Q: How does a binder grip a surface where greasy side chains sit among charged ones, when burying a charge without a partner costs energy? The target is a bacterial PIN domain-containing protein, and the binder is a nanobody.

The target sequence: MKPQVYVETSIPSFYYEVRSTPDMVARREWTREWWSNASKNYRLVTSLAVLDELNRGSFPRKTEAVEMLSGLLFVPIEPTIAEIVEVYIQQHLMPKDPVGDALHLALASYHKCDFLLTWNCRHLANANKFGHIRRVNVMLGLYVPTLVTPLELIGAPDDEG

The starting nanobody: QVQLQESGGGLVQPGGSLRLSCAASGFSFFLYFMSWVRQAPEKGLEWVSTISFSGSLTYYKDSVKGRFTVSRDNAKNTLYLQMNSLKPEDAAQYYCARVEDVELPVSVSGLDLRGQGTQVTVSS

A model of the two together, with the target as the first chain:
Amino acid sequence: MKPQVYVETSIPSFYYEVRSTPDMVARREWTREWWSNASKNYRLVTSLAVLDELNRGSFPRKTEAVEMLSGLLFVPIEPTIAEIVEVYIQQHLMPKDPVGDALHLALASYHKCDFLLTWNCRHLANANKFGHIRRVNVMLGLYVPTLVTPLELIGAPDDEG
Amino acid sequence: QVQLQESGGGLVQPGGSLRLSCAASGFSFFLYFMSWVRQAPEKGLEWVSTISFSGSLTYYKDSVKGRFTVSRDNAKNTLYLQMNSLKPEDAAQYYCARVEDVELPVSVSGLDLRGQGTQVTVSS
């Protein structure tokens, strides 16, 4: 059974990153490396929230970043997700934008994604927040996705047999 | 209870402008794509425009592109339609609606109409 990965906005954005500072190039190359085998190893999902957030930005190759998502499965945004988002904001777990990071976490949690894949290490793939995320999700009866960057998923698991 | 209240309609001369508003309450407005639709007396319901959660994606019927602008303010739970260069064929009762099926942004069949609408009349 392939693990399910929620592909957050920064993934297609960094896949098409054009800036040349070392940290931007590294994230682009790690993203492209992970993506090259992703559909073979994972079930890739995203949502209209990612598409909407991507379109809010102004950057080169935005059209290509948007088209990259067209082949993925889009998980539905159900009304009950609004309550989850409000709790995340009230608990100061996520920034106040209800259609940003809070919504991405709510979607990955509600739809029981094994991973939330992101480069947003300030608000999502931030290990200092994992305990708080777990406590709030458990309180709400939600699945707790593993929040990771592409760099953390490039390596194949070893056989331990 | 879900409520949608349209306002801003009126009588205008050809080439004039109007700004419609749709006040939403009773649901989490920010989680819905929203649409404007219209109905002229001898015609069925016609899709006009759709806007995404944040407003970053907007869609328009070909006949209104360049003349109409849809926008929203999630802090005020309000949807807007700025209508410029109005033509007699734009005269209709205008409704706002929640998009219940977000797979296609241009369908009237996936819309939840709740309001009374607001009348736009273009004098000839």
């Amino acid at each position: 059974m392939k693990p399910q990965v929620y592909v957050e906005t920064s993934i297609p954005s960094f896949y098409y990153e054009v800036r040349s500072t070392p940290d931007m190039v590294a994230r682009r190359e790690w993203t492209r490396e992970w993506w090259s085998n992703a559909s073979k190893n994972y079930r890739l999902v995203t949502s209209l929230a990612v598409l909407d957030e991507l379109n809010r930005g102004s950057f080169p190759r935005k059209t290509e970043a948007v088209e990259m998502l067209s082949g993925l499965l889009f998980v539905p945004i159900e009304p009950t997700i609004a309550e989850i988002v409000e709790v995340y904001i009230q608990q100061h777990l996520m920034p106040k934008d209800p259609v940003g990071d809070a919504l991405h976490l709510a979607l990955a949690s509600y739809h029981k994604c094994d991973f939330l894949l992101t480069w947003n290490c300030r608000h999502l793939a931030n290990a200092n927040k994992f305990g708080h995320i777990r406590r709030v999700n458990v309180m709400l009866g939600l699945y707790v996705p593993t929040l990771v960057t592409p760099l953390e998923l490039i390596g194949a698991p070893d056989d331990e047999g | 209870q879900v409520q949608l209240q349209e306002s801003g309609g009126g009588l205008v001369q050809p080439g004039g402008s109007l700004r419609l508003s749709c006040a939403a309450s009773g649901f989490s407005f920010f989680l819905y794509f929203m649409s404007w639709v219209r109905q002229a007396p001898e015609k069925g319901l016609e899709w006009v425009s759709t806007i995404s959660f944040s407003g970053s994606l907007t869609y328009y019927k070909d006949s209104v592109k360049g003349r109409f602008t849809v926008s929203r303010d999630n802090a005020k739970n309000t949807l807007y339609l700025q209508m410029n260069s109005l033509k007699p064929e734009d005269a209709a009762q205008y409704y706002c609606a929640r998009v219940e099926d977000v797979e296609l942004p241009v369908s009237v069949s996936g819309l939840d109409l709740r309001g009374q609408g607001t009348q736009v009349t273009v004098s000839s």

A: It must cover the nonpolar groups while satisfying the polar ones. All structures and outcomes here are computed predictions, untested by experiment. Numbering runs sequentially along each chain, not by an antibody scheme. Each candidate alters the incumbent, the best nanobody so far, beginning with one that has no reliable placement on the target.

Q: Does lysine in place of Ser56, in CDR2, improve binding, or is it a liability?

A: It's a predicted liability. Neither version docks convincingly, so contacts cannot explain why. The starting design stays.

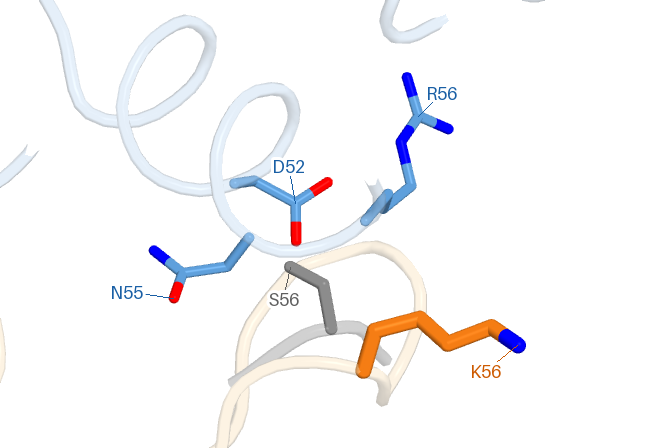
Lysine (orange) in place of Ser56 (gray), with target Asp52, Asn55 and Arg56 (blue). These views use one predicted model apiece and draw its polar contacts as dashes; the discussion ignores those that don't recur across predictions.

Q: Would you expect histidine in place of Ser52, also in CDR2, to destabilise the complex?

A: Yes, the complex is likely destabilised. A bulky ring replaces a small hydroxyl group, but with both poses uncertain, no particular clash can be blamed.

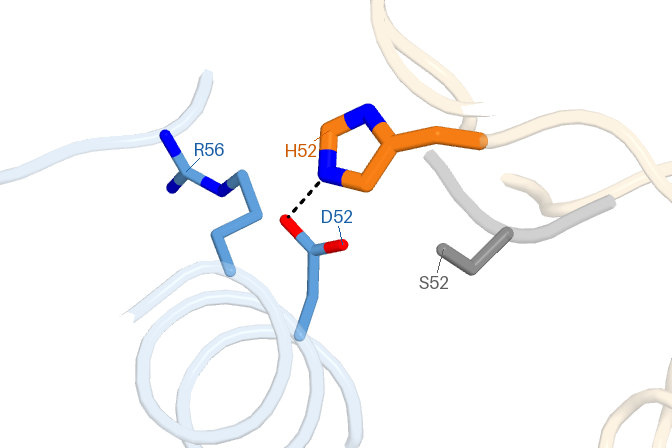
Histidine in place of Ser52, with target Asp52 and Arg56.

Q: How does a candidate with asparagine in place of Phe53 and lysine in place of Ser54 stack up against the incumbent?

A: Behind it on predicted binding. CDR2 loses an aromatic ring and gains a charge, still without a dependable pose. The two effects cannot be separated.

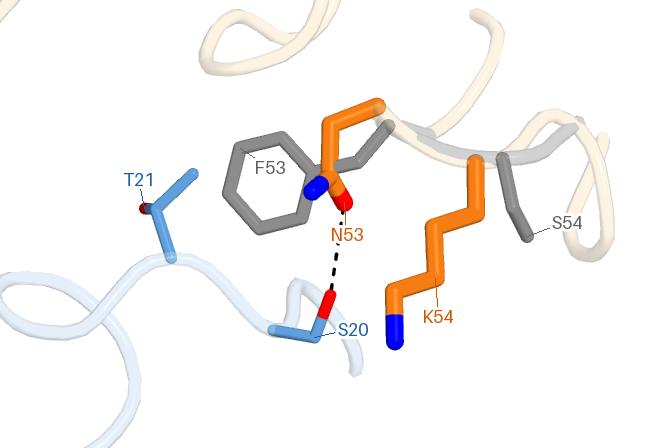
Asparagine in place of Phe53 and lysine in place of Ser54, with target Ser20 and Thr21 and the old binder laid onto the new pose.

Q: What does glycine in place of Ser56 do to the interaction?

A: It tightens the modelled interaction greatly, and this becomes the incumbent. The nanobody now has a defined pose, with the Gly56 backbone hydrogen bonding to target Asp52. Lacking a side chain, glycine may let CDR2 turn closely around that carboxylate.

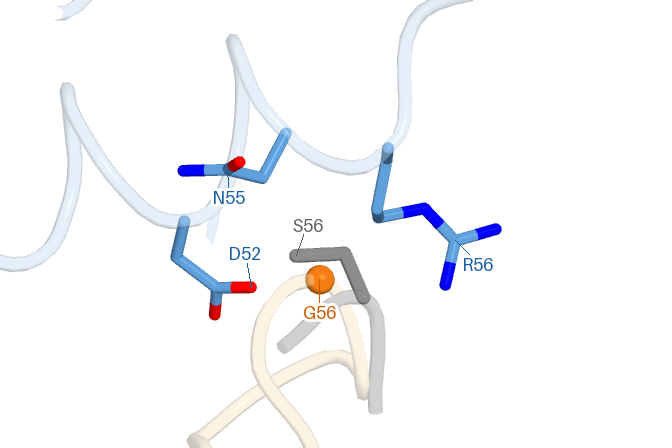
Glycine in place of Ser56, with target Asp52, Asn55 and Arg56.

Q: Imagine the incumbent with valine in place of Leu31 and alanine in place of Glu100. How would its affinity compare?

A: Predicted affinity is higher, and both replacements carry forward. In CDR1, Leu31 rests against target Pro79 and Ala82, whereas the shorter valine meets Ile77 and Ala82. Position 100, in CDR3, makes no consistent contact either way. Better nonpolar fit or removal of a charge could help, but neither replacement is isolated.

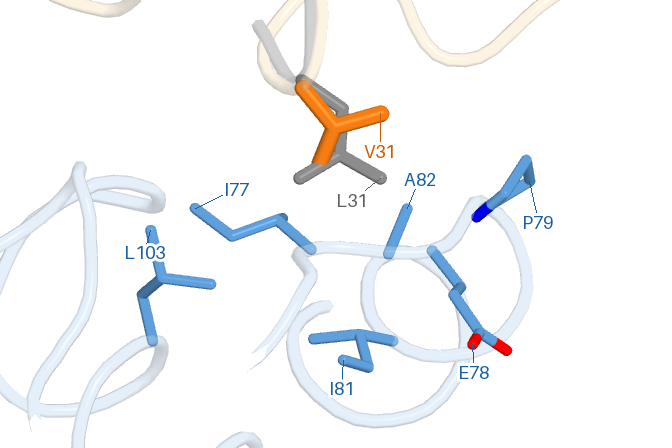
Valine in place of Leu31, with target residues including Ile77, Pro79 and Ala82.

Q: In which direction does asparagine in place of Gly56 push binding?

A: Sharply downward, by prediction. Asparagine lies against target Asp52 and Arg56 but lacks glycine's backbone hydrogen bond, and binder Ser54 loses its packing with Arg56. New contacts from binder Phe33 and Ser52 to target Leu48 and Asp52, respectively, apparently fail to compensate.

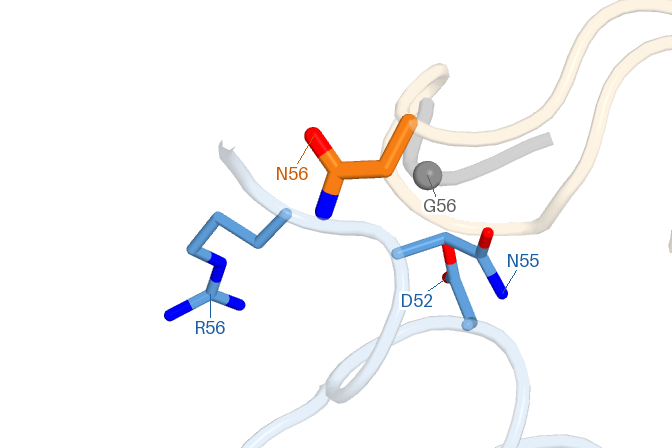
Asparagine in place of Gly56, with target Asp52, Asn55 and Arg56.

Q: Is serine in place of Gly56 an improvement or a liability?

A: A large predicted liability. Serine hydrogen bonds to target Asp52, including its backbone, and touches Asn55 and Arg56. Other contacts appear at target Glu86 and Leu48. Yet the backbone bonds from binder positions 53 and 56 to Asp52 disappear, suggesting that loop geometry matters more than added contacts.

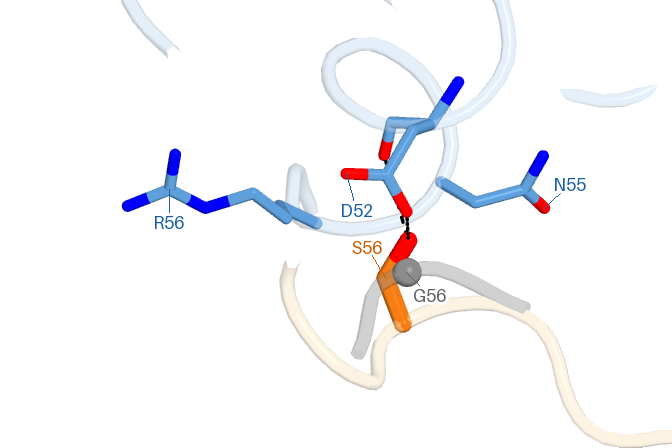
Serine in place of Gly56, with target Asp52, Asn55 and Arg56.

Q: Would tyrosine in place of Asp101, together with glycine in place of Ser107, destabilise the complex?

A: Yes, it is likely much less stable. Neither CDR3 position holds a steady target contact before or after, but binder Phe53 loses its backbone bond to target Asp52. The effect may be indirect, through loop shape, and cannot be assigned to either replacement.

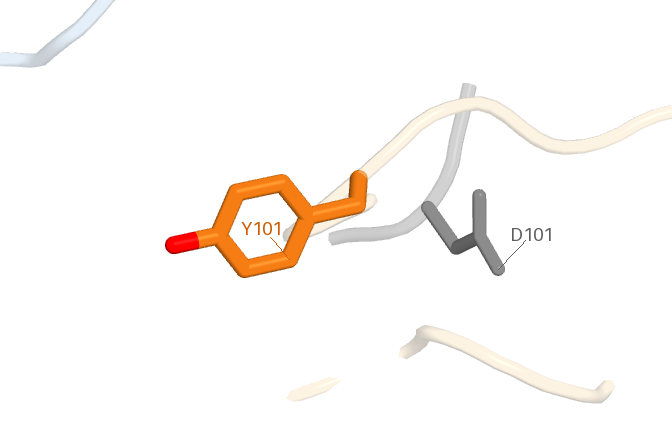
Tyrosine in place of Asp101, with no target residue close enough to draw.

Q: How does methionine in place of Phe30 stack up against the incumbent?

A: Behind it in modelled binding. The CDR1 ring contacts target Ala82, Val85, Pro98 and Val99, while flexible methionine keeps only Pro98. The pose shifts: binder Val31 trades target Ile77 for Pro98, and binder Phe53 lets go of target Leu48 and Asp52. Those losses seem to outweigh new packing by binder Phe33 and Ser52.

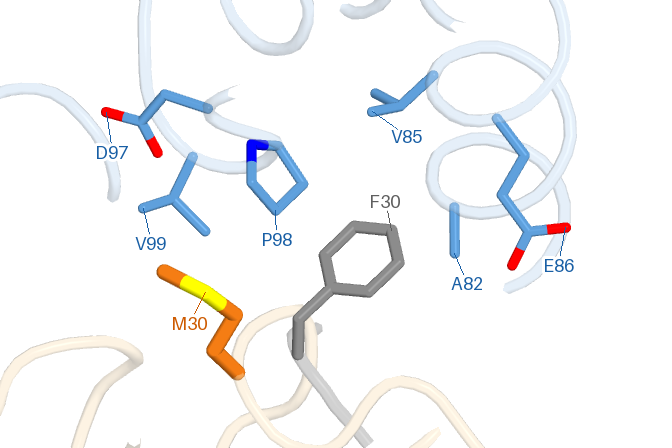
Methionine in place of Phe30, with target residues including Ala82, Val85, Pro98 and Val99.

Q: Say what methionine in place of Phe33 does to the interaction.

A: It is expected to loosen it. This CDR1 phenylalanine only grazes target Leu48, and methionine makes no lasting contact. So faint a touch explains little, though the ring might also support the neighbouring loops.

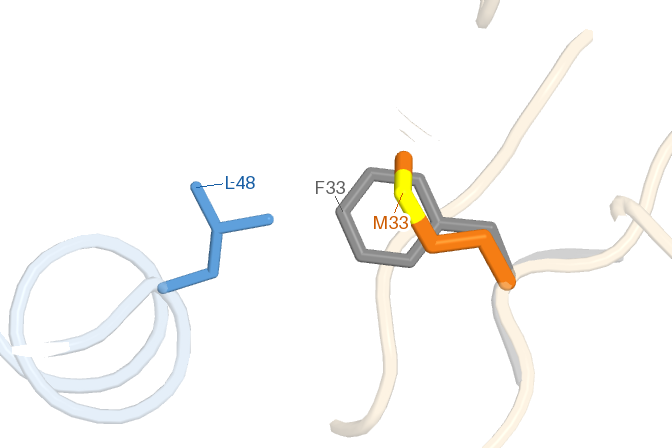
Methionine in place of Phe33, with target Leu48.

Q: Suppose the only difference from the incumbent is glutamine in place of Gly56. How would affinity compare?

A: Computed affinity is far lower. Where glycine bonds through its backbone to target Asp52, glutamine leaves the nanobody without a credible pose. Its polar side chain is apparently no substitute for glycine's compactness or flexibility.

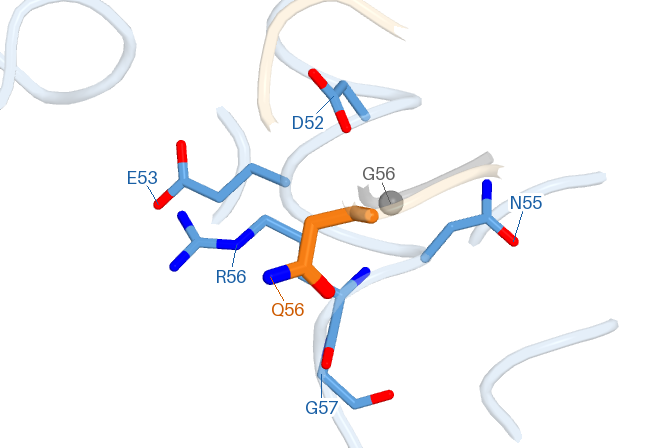
Glutamine in place of Gly56, laid onto the earlier pose, with target residues including Asp52, Asn55 and Arg56.

Q: Which way does serine in place of Phe30 push binding?

A: Strongly upward in the predictions, making this the incumbent. Serine gives up the ring's packing and merely brushes target Lys96 and Val99. The nanobody shifts, and its Val31, Tyr32 and Phe33 gain target Val85, Ala82 and Leu48, respectively. Val31 leaves target Ile77, and binder Phe53 loses its Leu48 contact and Asp52 bond. A small polar residue may permit a better overall seating that neither phenylalanine nor methionine allows.

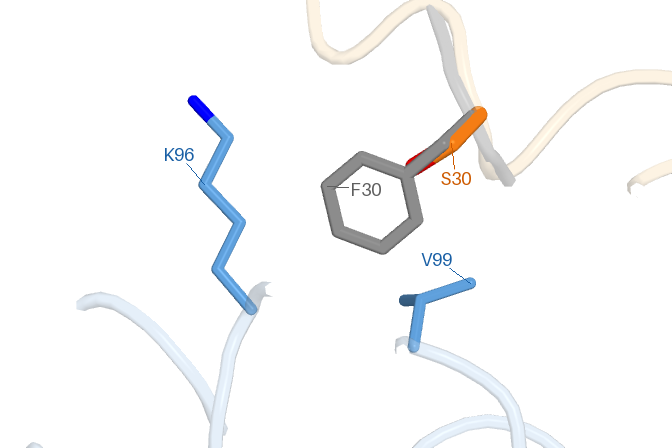
Serine in place of Phe30, with target Lys96 and Val99 and the old binder laid onto the new pose.

Q: Do histidine in place of Gly55 and isoleucine in place of Gly56 improve binding, or are they a liability?

A: They are a severe predicted liability. Both glycines offer backbone hydrogen bonds to target Asp52, and the candidate has no trustworthy pose. Added bulk probably disrupts the turn, although each replacement's share is unknown.

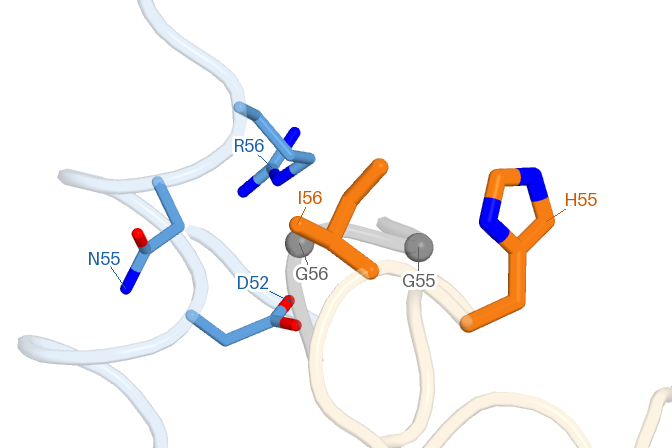
Histidine in place of Gly55 and isoleucine in place of Gly56, with target Asp52, Asn55 and Arg56.

Q: Would you expect leucine in place of Gly56 and tryptophan in place of Ala100 to destabilise the complex?

A: Yes, likely by a great deal. In the incumbent, Gly56 bonds to target Asp52, and Ala100 now sits against target Pro79. With both enlarged, placement becomes uncertain. That fits the other results at position 56, but tryptophan could also contribute.

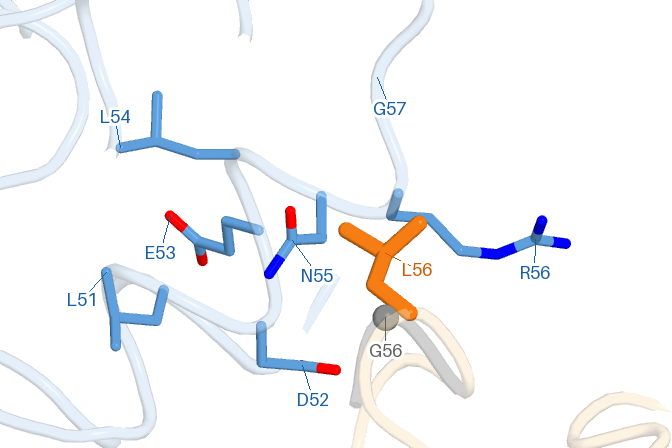
Leucine in place of Gly56, laid onto the earlier pose, with target residues including Leu51, Asp52 and Arg56.

Q: Where does valine in place of Ala100 stand against the incumbent?

A: Far behind on predicted binding. Alanine nestles against target Pro79, whereas valine only skims Glu78 and Pro79. Since the larger residue packs less well, its branched side chain may not fit this close approach.

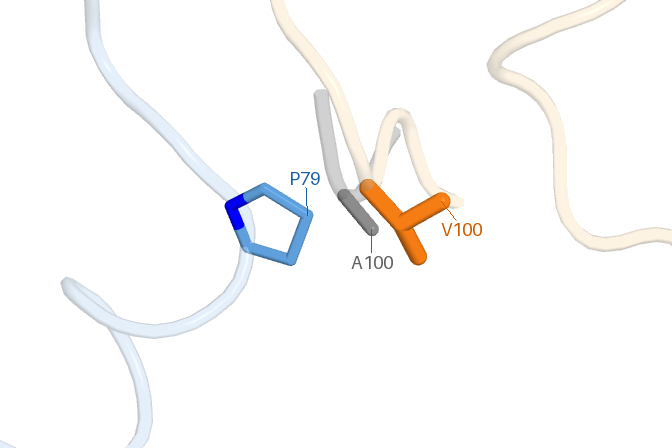
Valine in place of Ala100, with target Pro79.

Q: In which direction do arginine in place of Gly56 and alanine in place of Leu57 push binding?

A: Steeply downward, as modelled. The incumbent's Gly56 bonds to target Asp52, and its Leu57 covers target Leu48, Leu51 and Asp52. The candidate finds no settled pose. A distorted turn, lost nonpolar cover or both could be responsible.

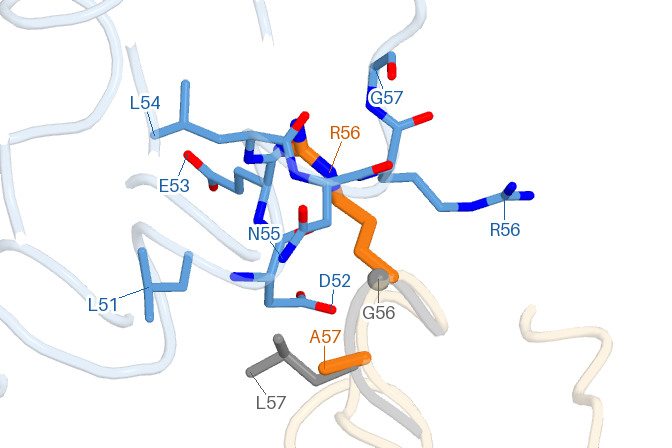
Arginine in place of Gly56 and alanine in place of Leu57, laid onto the earlier pose, with target residues including Leu51, Asp52 and Arg56.

Q: Which design is best overall?

A: The one with serine in place of Phe30, valine in place of Leu31, glycine in place of Ser56 and alanine in place of Glu100. It is predicted to bind far better than the start, with a confidently modelled interface.

Its sequence: QVQLQESGGGLVQPGGSLRLSCAASGFSFSVYFMSWVRQAPEKGLEWVSTISFSGGLTYYKDSVKGRFTVSRDNAKNTLYLQMNSLKPEDAAQYYCARVADVELPVSVSGLDLRGQGTQVTVSS

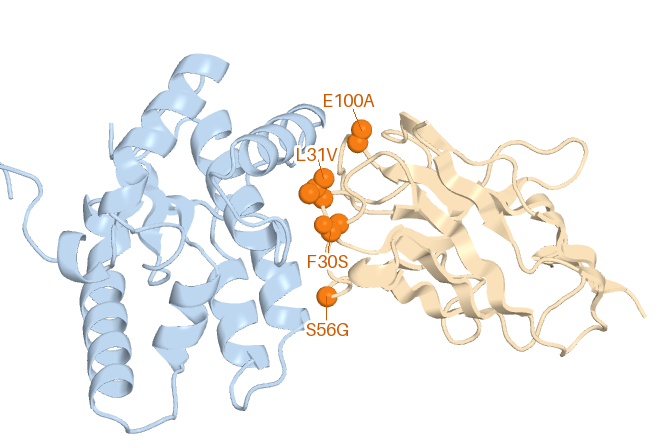
The whole final complex, with the target pale blue, the binder pale orange and side chains that differ from the start as orange spheres.

Q: What does this target want from a binder?

A: The predictions favor a compact CDR2 turn around target Asp52. The binder's Ser52 and Ser54 hydrogen bond to that residue, as do the backbones of Ser54, Gly55 and Gly56, and Ser54 also engages target Arg56. Glycine at binder position 56 is the best-supported preference.

Around that polar centre, they favor nonpolar cover. Binder Phe53 meets target Ala49, Ile77 and Leu103, while binder Phe33, Leu57 and Leu104 gather on target Leu48. Binder Val31 and Tyr32 share target Ala82. In CDR3, Ala100 and Asp101 rest on target Pro79, and Val102 pairs backbone to backbone with target Ile77. Several of these roles rest on the modelled structure alone.

Finally, they favor small residues at binder positions 30 and 100, serine and alanine respectively, and keeping the ring at 33. The things to avoid are a side chain at 56, bulk at 30 or 100, and extra contacts gained at the expense of the CDR2 turn.